# Reshaping a minibinder for a short-chain dehydrogenase

The surface this binder covers, on a short-chain dehydrogenase from a Gammaproteobacteria bacterium, combines the edge of a β-sheet with neighbouring helices and loops bearing aromatic side chains. The 91-residue minibinder lays two helices and a short strand against it.

Target sequence: MERILEVNLLAPFKVATSFRKQISMSDKKTLIMMSSDLGSVYQNTFGGLYSYRASKSGLNVVTKGMSNEWKDIIVVALAPGWCRTHLGGAEAEIDPVDSVEDQQKMFESLTASDSGKFLDRFGNDVPW

Starting binder: GDKLKEKIRKAYKKAKKDFDDFSKSHDKFEEVVEKNKDNPDSPEAKKEREKARKNVVKKLEKFVKSHDDYEKEQARYLPKNTNVLVAFAPS

The two are predicted to dock like this:
Amino acid sequence: MERILEVNLLAPFKVATSFRKQISMSDKKTLIMMSSDLGSVYQNTFGGLYSYRASKSGLNVVTKGMSNEWKDIIVVALAPGWCRTHLGGAEAEIDPVDSVEDQQKMFESLTASDSGKFLDRFGNDVPW
Amino acid sequence: GDKLKEKIRKAYKKAKKDFDDFSKSHDKFEEVVEKNKDNPDSPEAKKEREKARKNVVKKLEKFVKSHDDYEKEQARYLPKNTNVLVAFAPS
Repeated sequence: MERILEVNLLAPFKVATSFRKQISMSDKKTLIMMSSDLGSVYQNTFGGLYSYRASKSGLNVVTKGMSNEWKDIIVVALAPGWCRTHLGGAEAEIDPVDSVEDQQKMFESLTASDSGKFLDRFGNDVPW
Repeated sequence: GDKLKEKIRKAYKKAKKDFDDFSKSHDKFEEVVEKNKDNPDSPEAKKEREKARKNVVKKLEKFVKSHDDYEKEQARYLPKNTNVLVAFAPS
């Protein structure tokens, strides 16, 4: 559906271009494009979700392009995923609010060498 | 504040439920594949496998929507004075 492309591809691209100047003037100069594991061509074994997958794969293309043109800004595509491997204590109830702080720390740890990557929430490479 | 934290927790619960439903449907699909491994090309095996695959896709679509909502709520909770911009569709 064309609406999914507008929401998942065109809108994030417009947000990125509209705020480029503010990002470039910030301390970290970092832009996170909200993508998905489902946008990975390599990991697509099950099919389905054609419009959603296309929109996220297209966002990866746009992210890579921006990273090549915007050398003063760290631009990465994020596959946030559903983390089961960071159950912070088998005995403790997991509060998703605490994971926001960890995610922010990961974003703030990115450097220029990370620009143009497709990363999971822990900073590990996700295949395109 | 407290209202933002509760929105994140609510979105998390919905995403978790949908993920569990998706995970169960995926387990069922794998059961169907194993059940029919000795005769995978029979009409019955093909029909059962395609039904299970469609259900996995249906549950995955539901989880994707609730997971995207959860990630948007987490991004809204990030301190406004952060030096990092997370780009997603404006509400």

All structures and binding effects here come from computational prediction, not laboratory measurement. Each design makes replacements in the working design, the best binder so far, and is compared with it.

## Phe19 and Val84 to leucine

Leucine in place of both Phe19 and Val84 is a predicted step back from the starting binder. Phe19, in the first helix, rests on target Trp82, while Val84, in the strand, touches target Thr30, Ile32 and Phe107. The new binder has no reliable placement, and either replacement could be responsible.

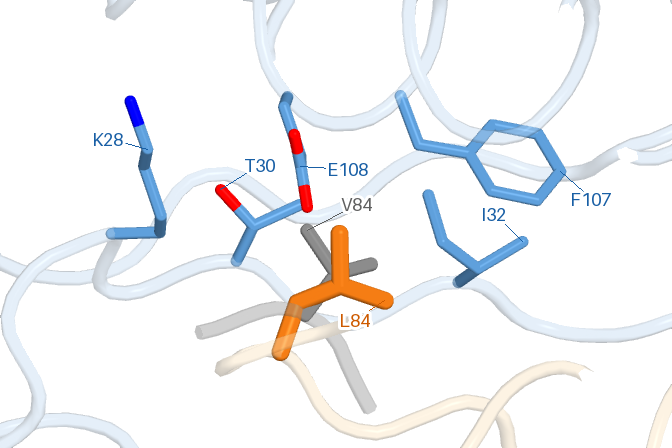
Leucine in place of Val84 near target Thr30, Ile32 and Phe107, with the old side chain gray, the new one orange and target residues blue. Here and below, any dashes link polar atoms that lie close in one sampled model; the text follows the consensus of the predictions, so the two can differ.

## Ile8 to methionine, Arg9 to lysine

With methionine in place of Ile8 and lysine in place of Arg9, binding is likely to be poorer. Both original first-helix residues cover target Pro96 and Val97, and Arg9 forms a salt bridge with target Asp95. The replacements preserve hydrophobicity and charge but alter shape, and the modelled complex becomes uncertain.

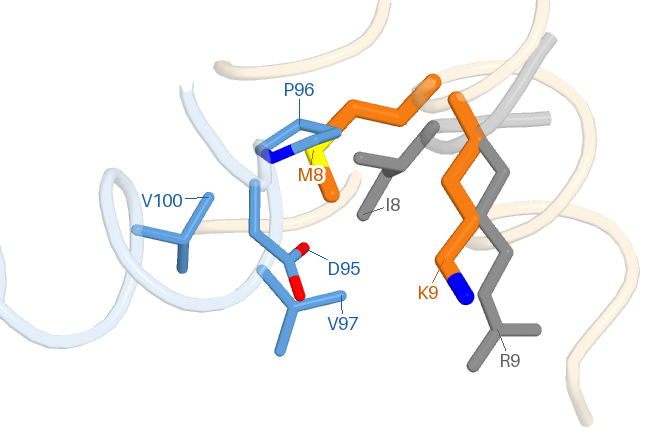
Methionine in place of Ile8 and lysine in place of Arg9, beside target Asp95, Pro96 and Val97.

## Val84 to alanine

Alanine in place of Val84 is predicted to reduce binding. No dependable pose emerges. Valine branches at its β-carbon, which favors strands, and alanine and leucine both lack that branch. This may explain why neither serves well against target Thr30, Ile32 and Phe107.

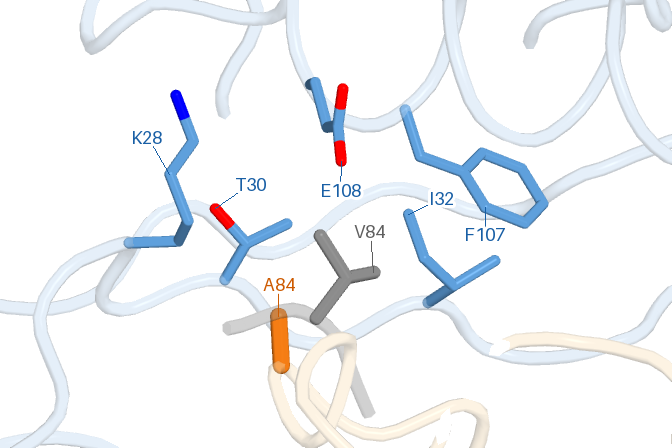
Alanine in place of Val84, facing target Thr30, Ile32 and Phe107.

## Ala15, Phe63 and Val64 to leucine

Leucine in place of Ala15, Phe63 and Val64 makes for a predicted regression. Ala15 and Phe63 flank target Trp82 from different helices, and Val64 meets target Leu49 and Tyr52. Enlarging two side chains while removing a ring could spoil the fit, but the pose is too uncertain to tell.

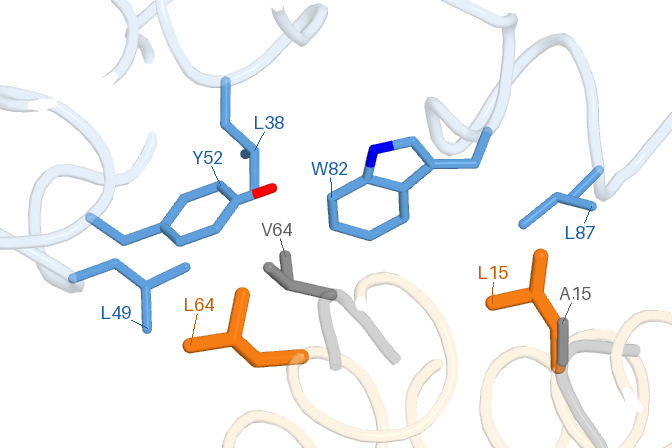
Leucine in place of Val64 and Ala15, with target Leu49, Tyr52 and Trp82.

## Tyr12 to leucine, Phe19 to tyrosine

If leucine goes in place of Tyr12 and tyrosine in place of Phe19, binding is expected to weaken. Both original rings lie against target Trp82, with Tyr12 also reaching target Pro96. No trustworthy pose remains to separate the lost ring from the added hydroxyl. The starting binder is still the working design.

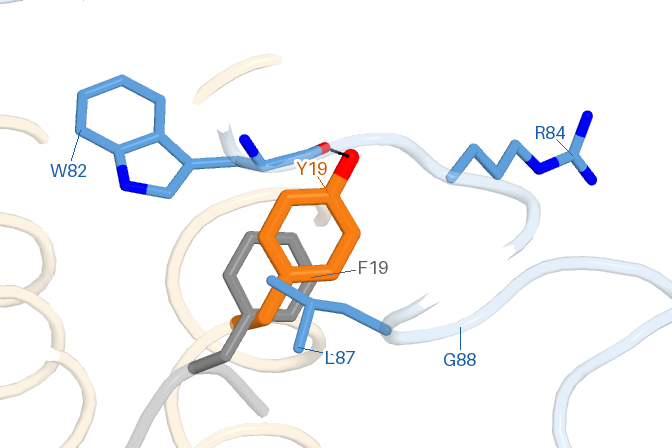
Tyrosine in place of Phe19, near target Trp82 and Arg84.

## Glu71 to glutamine, Leu85 to tyrosine

Glutamine in place of Glu71, with tyrosine in place of Leu85, boosts predicted binding. In the second helix, Gln71 gives up a salt bridge to target Arg121, keeps target Pro80 and adds target Met34. A neutral amide may suit those nonpolar neighbours better.

On the strand, Tyr85 exchanges target Phe19 and Leu31 for Gln22, retaining Ile23 and the backbone hydrogen bonds to Thr30 and Ile32. Neither replacement can take sole credit, and both enter the working design.

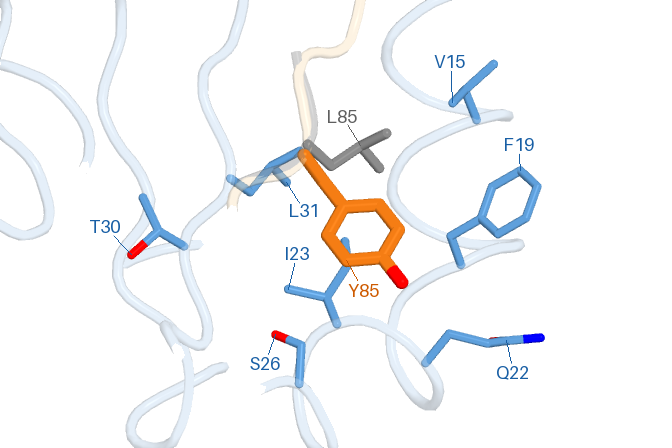
Tyrosine in place of Leu85, among target Phe19, Gln22, Ile23 and Leu31.

## Lys5 to tyrosine

Tyrosine in place of Lys5 is a computed setback. The ring touches target Val97 as lysine does, but binder Ile8 and Arg9 lose that residue, and binder Val84 loses target Lys28. The bulkier group may displace its neighbours in the first helix.

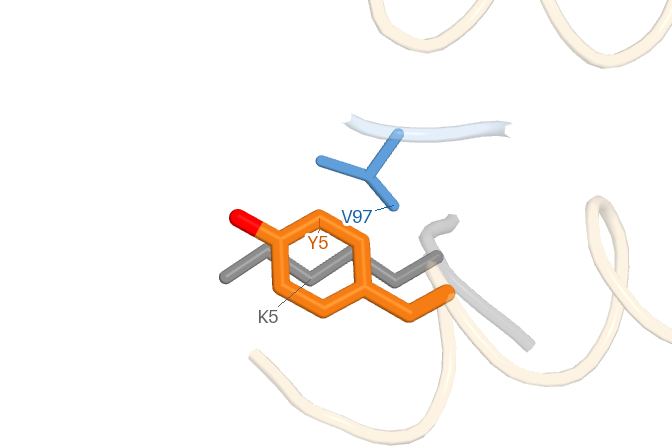
Tyrosine in place of Lys5, next to target Val97.

## Ala15 to valine, Phe22 to isoleucine, Val56 to threonine

With valine in place of Ala15, isoleucine in place of Phe22 and threonine in place of Val56, binding probably declines. Val15 loses target Trp82, position 22 has no lasting target contact either way, and Thr56 stays on target Phe46.

New hydrogen bonds reach target Ser35 and Gln104, but binder Arg53, Phe63 and His67 lose contacts with target Phe46, Trp82 and Gly81, respectively. All three replacements are β-branched, which helices generally accommodate less well.

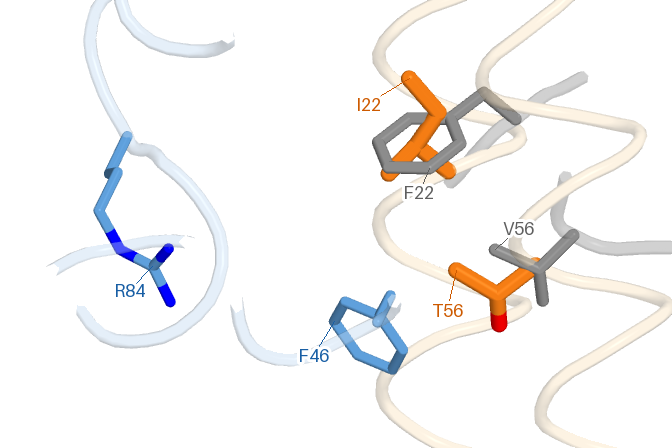
Threonine in place of Val56 and isoleucine in place of Phe22, with target Phe46 and Arg84.

## Tyr12 to arginine, Ala15 to glycine

Arginine in place of Tyr12, with glycine in place of Ala15, sharply reduces predicted binding. The binder has no credible pose. The pair removes a ring and a methyl group from target Trp82, and glycine may also loosen the first helix.

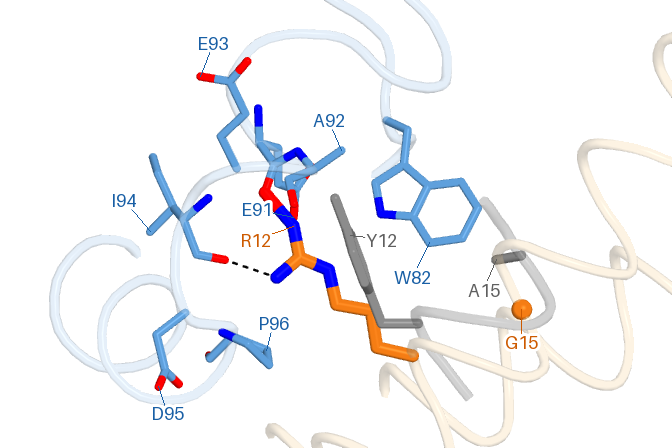
Arginine in place of Tyr12 and glycine in place of Ala15, near target Trp82 and Pro96.

## Phe19 to histidine

Histidine in place of Phe19 is a predicted improvement. Phenylalanine touches target Trp82 and Arg84, whereas histidine drops Arg84, stays against Trp82 and adds a hydrogen bond to it. A compact ring that can both pack and bond plausibly suits this spot. His19 joins the working design.

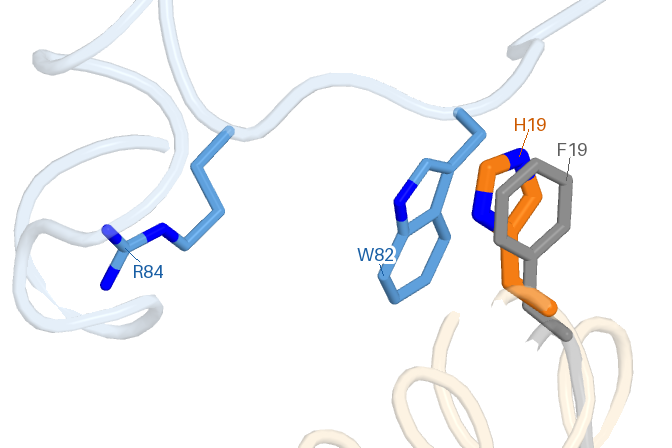
Histidine in place of Phe19, beside target Trp82 and Arg84.

## His67 to arginine, Pro90 to glutamine

If arginine goes in place of His67 and glutamine in place of Pro90, poorer binding is likely. From the second helix, Arg67 gains a hydrogen bond to target Ser36 and a salt bridge to Asp37, but surrenders histidine's contacts with target Pro80, Gly81 and Trp82.

Near the binder's end, Gln90 bonds backbone to backbone with target Val7, which proline packs against. Binder His19 also loses its hydrogen bond, so the losses around target Trp82 may outweigh the gains.

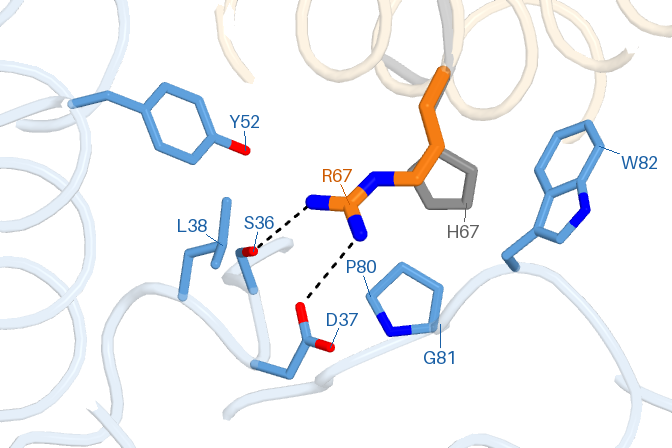
Arginine in place of His67, with target Ser36, Asp37, Gly81 and Trp82.

## Glu61 to valine

Valine in place of Glu61 is predicted to weaken binding. Both touch target Leu49 from the second helix. Elsewhere, hydrogen bonds form to target Glu101 and Gln104, while those to Trp82 and Pro96 vanish. The local contact does not explain this rearrangement.

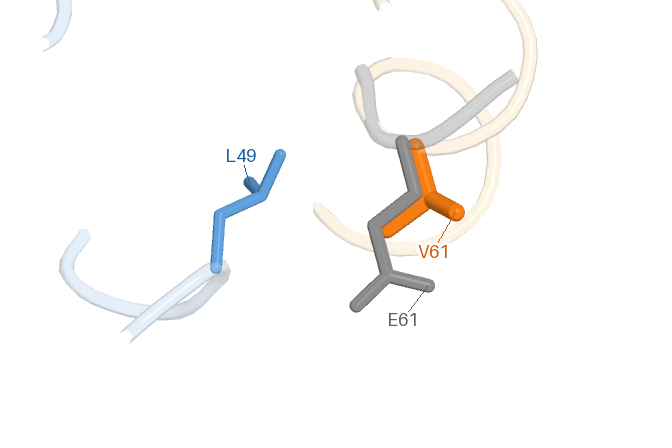
Valine in place of Glu61, against target Leu49.

## His19 to isoleucine, Leu60 to phenylalanine

Isoleucine in place of His19, with phenylalanine in place of Leu60, is a large predicted regression. Ile19 no longer holds target Trp82. In the second helix, Phe60 keeps target Leu49 but loses Leu38, and binder Phe29 and Arg53 leave target Phe46. Despite new contacts elsewhere, both aromatic patches appear less well held.

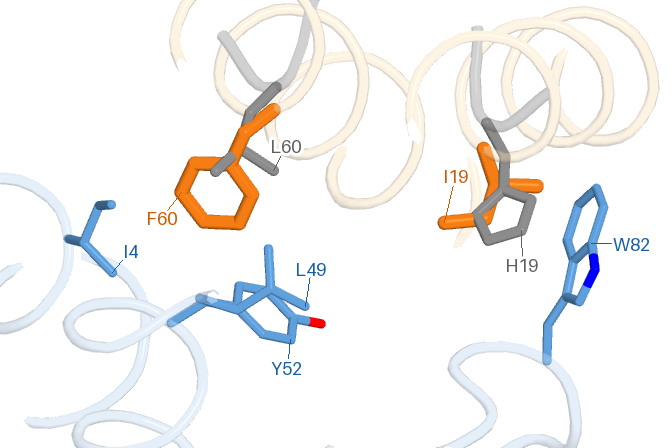
Phenylalanine in place of Leu60 and isoleucine in place of His19 near target Leu49 and Trp82, with the old binder laid onto the new pose.

## Val57 to asparagine, Val64 to alanine, Thr82 to serine

With asparagine in place of Val57, alanine in place of Val64 and serine in place of Thr82, binding is likely to be better. Position 57 moves from target Phe46 to Leu49. Ala64 keeps target Tyr52 but releases Leu38 and Leu49, and Ser82, in a loop, only grazes the target.

Binder His67 gains packing on target Gly81, so perhaps the second helix settles more comfortably. All three are carried forward, their separate contributions unknown.

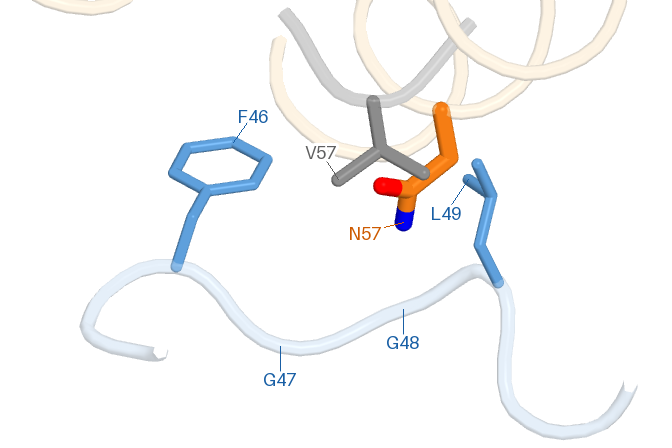
Asparagine in place of Val57, by target Phe46 and Leu49.

## Arg53 to histidine, Tyr70 to phenylalanine

Histidine in place of Arg53, with phenylalanine in place of Tyr70, greatly reduces predicted binding. Both sit in the second helix. His53 still touches target Phe46 but lacks arginine's hydrogen bond to its backbone, while Phe70 retains target Trp82 and Pro96. The lost bond may matter, though the contacts hardly explain so large a drop.

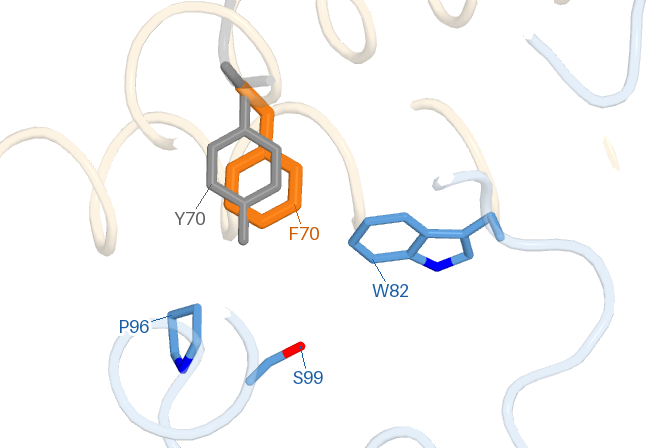
Phenylalanine in place of Tyr70, with target Trp82 and Pro96.

## His67 to arginine, Asn83 to glycine

Arginine in place of His67, with glycine in place of Asn83, is a computed gain. Arg67 again bonds to target Ser36 and Asp37, this time still packing on Gly81 and Trp82. Just before the strand, Gly83 trades packing on target Lys28 for hydrogen bonds from its backbone to target Ser26, Lys29 and Thr30.

Glycine's flexibility may let the strand pairing extend. Arginine's differing outcomes suggest that its value depends on the surrounding residues. Both replacements enter the working design.

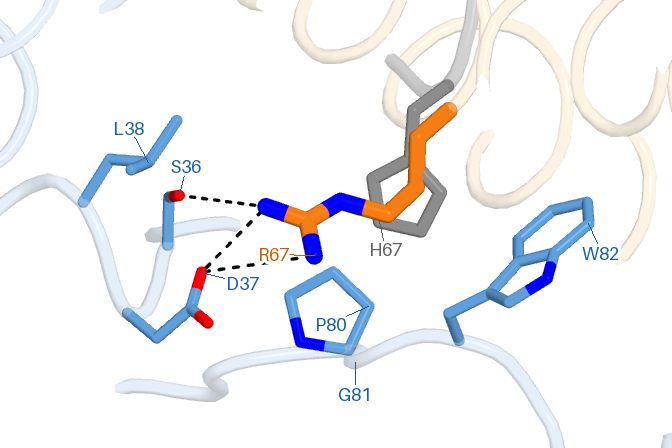
Arginine in place of His67, among target Ser36, Asp37, Gly81 and Trp82.

## Asn57 to glutamine

With glutamine in place of Asn57, binding is expected to be comparable. The longer amide adds target Gly48 to asparagine's contacts with Phe46 and Leu49, while binder Gly83 loses its bond to target Ser26. Either amide seems to fit, and the working design keeps asparagine.

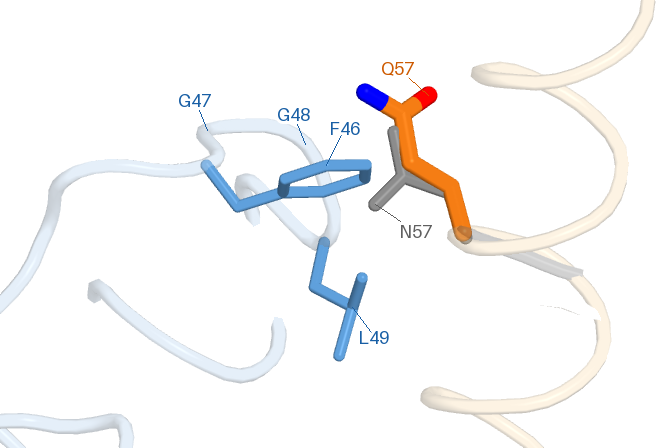
Glutamine in place of Asn57, along target Phe46, Gly48 and Leu49.

## Ala87 to tryptophan

Tryptophan in place of Ala87 lowers predicted binding. On the strand, it keeps alanine's packing on target Pro12 and Met33 and adds Val15, Ala16, Phe19 and Leu31, along with new hydrogen bonds. Binder Asn57, however, loses target Phe46. The large ring may strain the overall fit, though the contacts alone do not account for the decline.

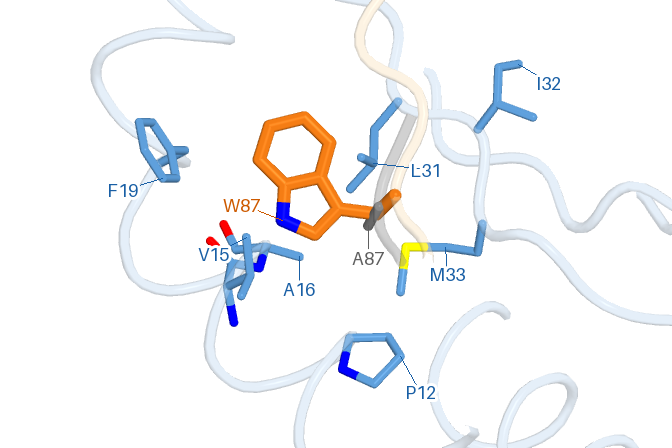
Tryptophan in place of Ala87, among target Pro12, Val15, Phe19 and Met33.

## The resulting binder

The best design carries His19, Asn57, Ala64, Arg67, Gln71, Ser82, Gly83 and Tyr85. It is predicted to bind far better than the starting binder, with a confidently modelled interface.

Final sequence: GDKLKEKIRKAYKKAKKDHDDFSKSHDKFEEVVEKNKDNPDSPEAKKEREKARKNVNKKLEKFAKSRDDYQKEQARYLPKNSGVYVAFAPS

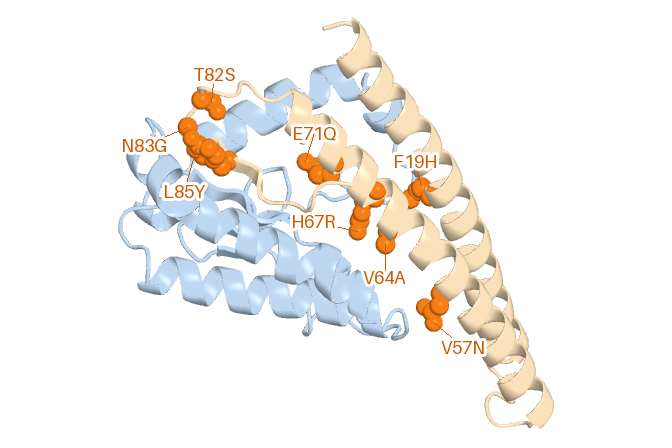
The final complex, with the target pale blue, the binder pale orange and side chains that differ from the start as orange spheres.

## What this target wants from a binder

The predictions favor enclosing target Trp82 with rings at binder positions 12, 19, 63 and 70 and a small alanine at 15. Histidine at 19 is the only gain traced to a single replacement, although its hydrogen bond is absent from the final model.

Around target Phe46, Leu49 and Tyr52, they favor binder Arg53, Val56, an amide at 57, Leu60, Glu61, Ala64 and the hydrogen-bonding Asp68. Binder Lys5, Ile8 and Arg9 cover the target's Asp95 to Val97 stretch. Gln71 suits target Met34 and Pro80, and Arg67 pairs with target Asp37, though each helps only as part of a combination.

At the target's sheet edge, the models favor backbone pairing through flexible Gly83, β-branched Val84, aromatic Tyr85 and small Ala87. They disfavor trimming position 84, adding bulk at 5 or 87, valine at 61, and combinations that loosen the hold on target Trp82 or Phe46, even when new contacts appear elsewhere.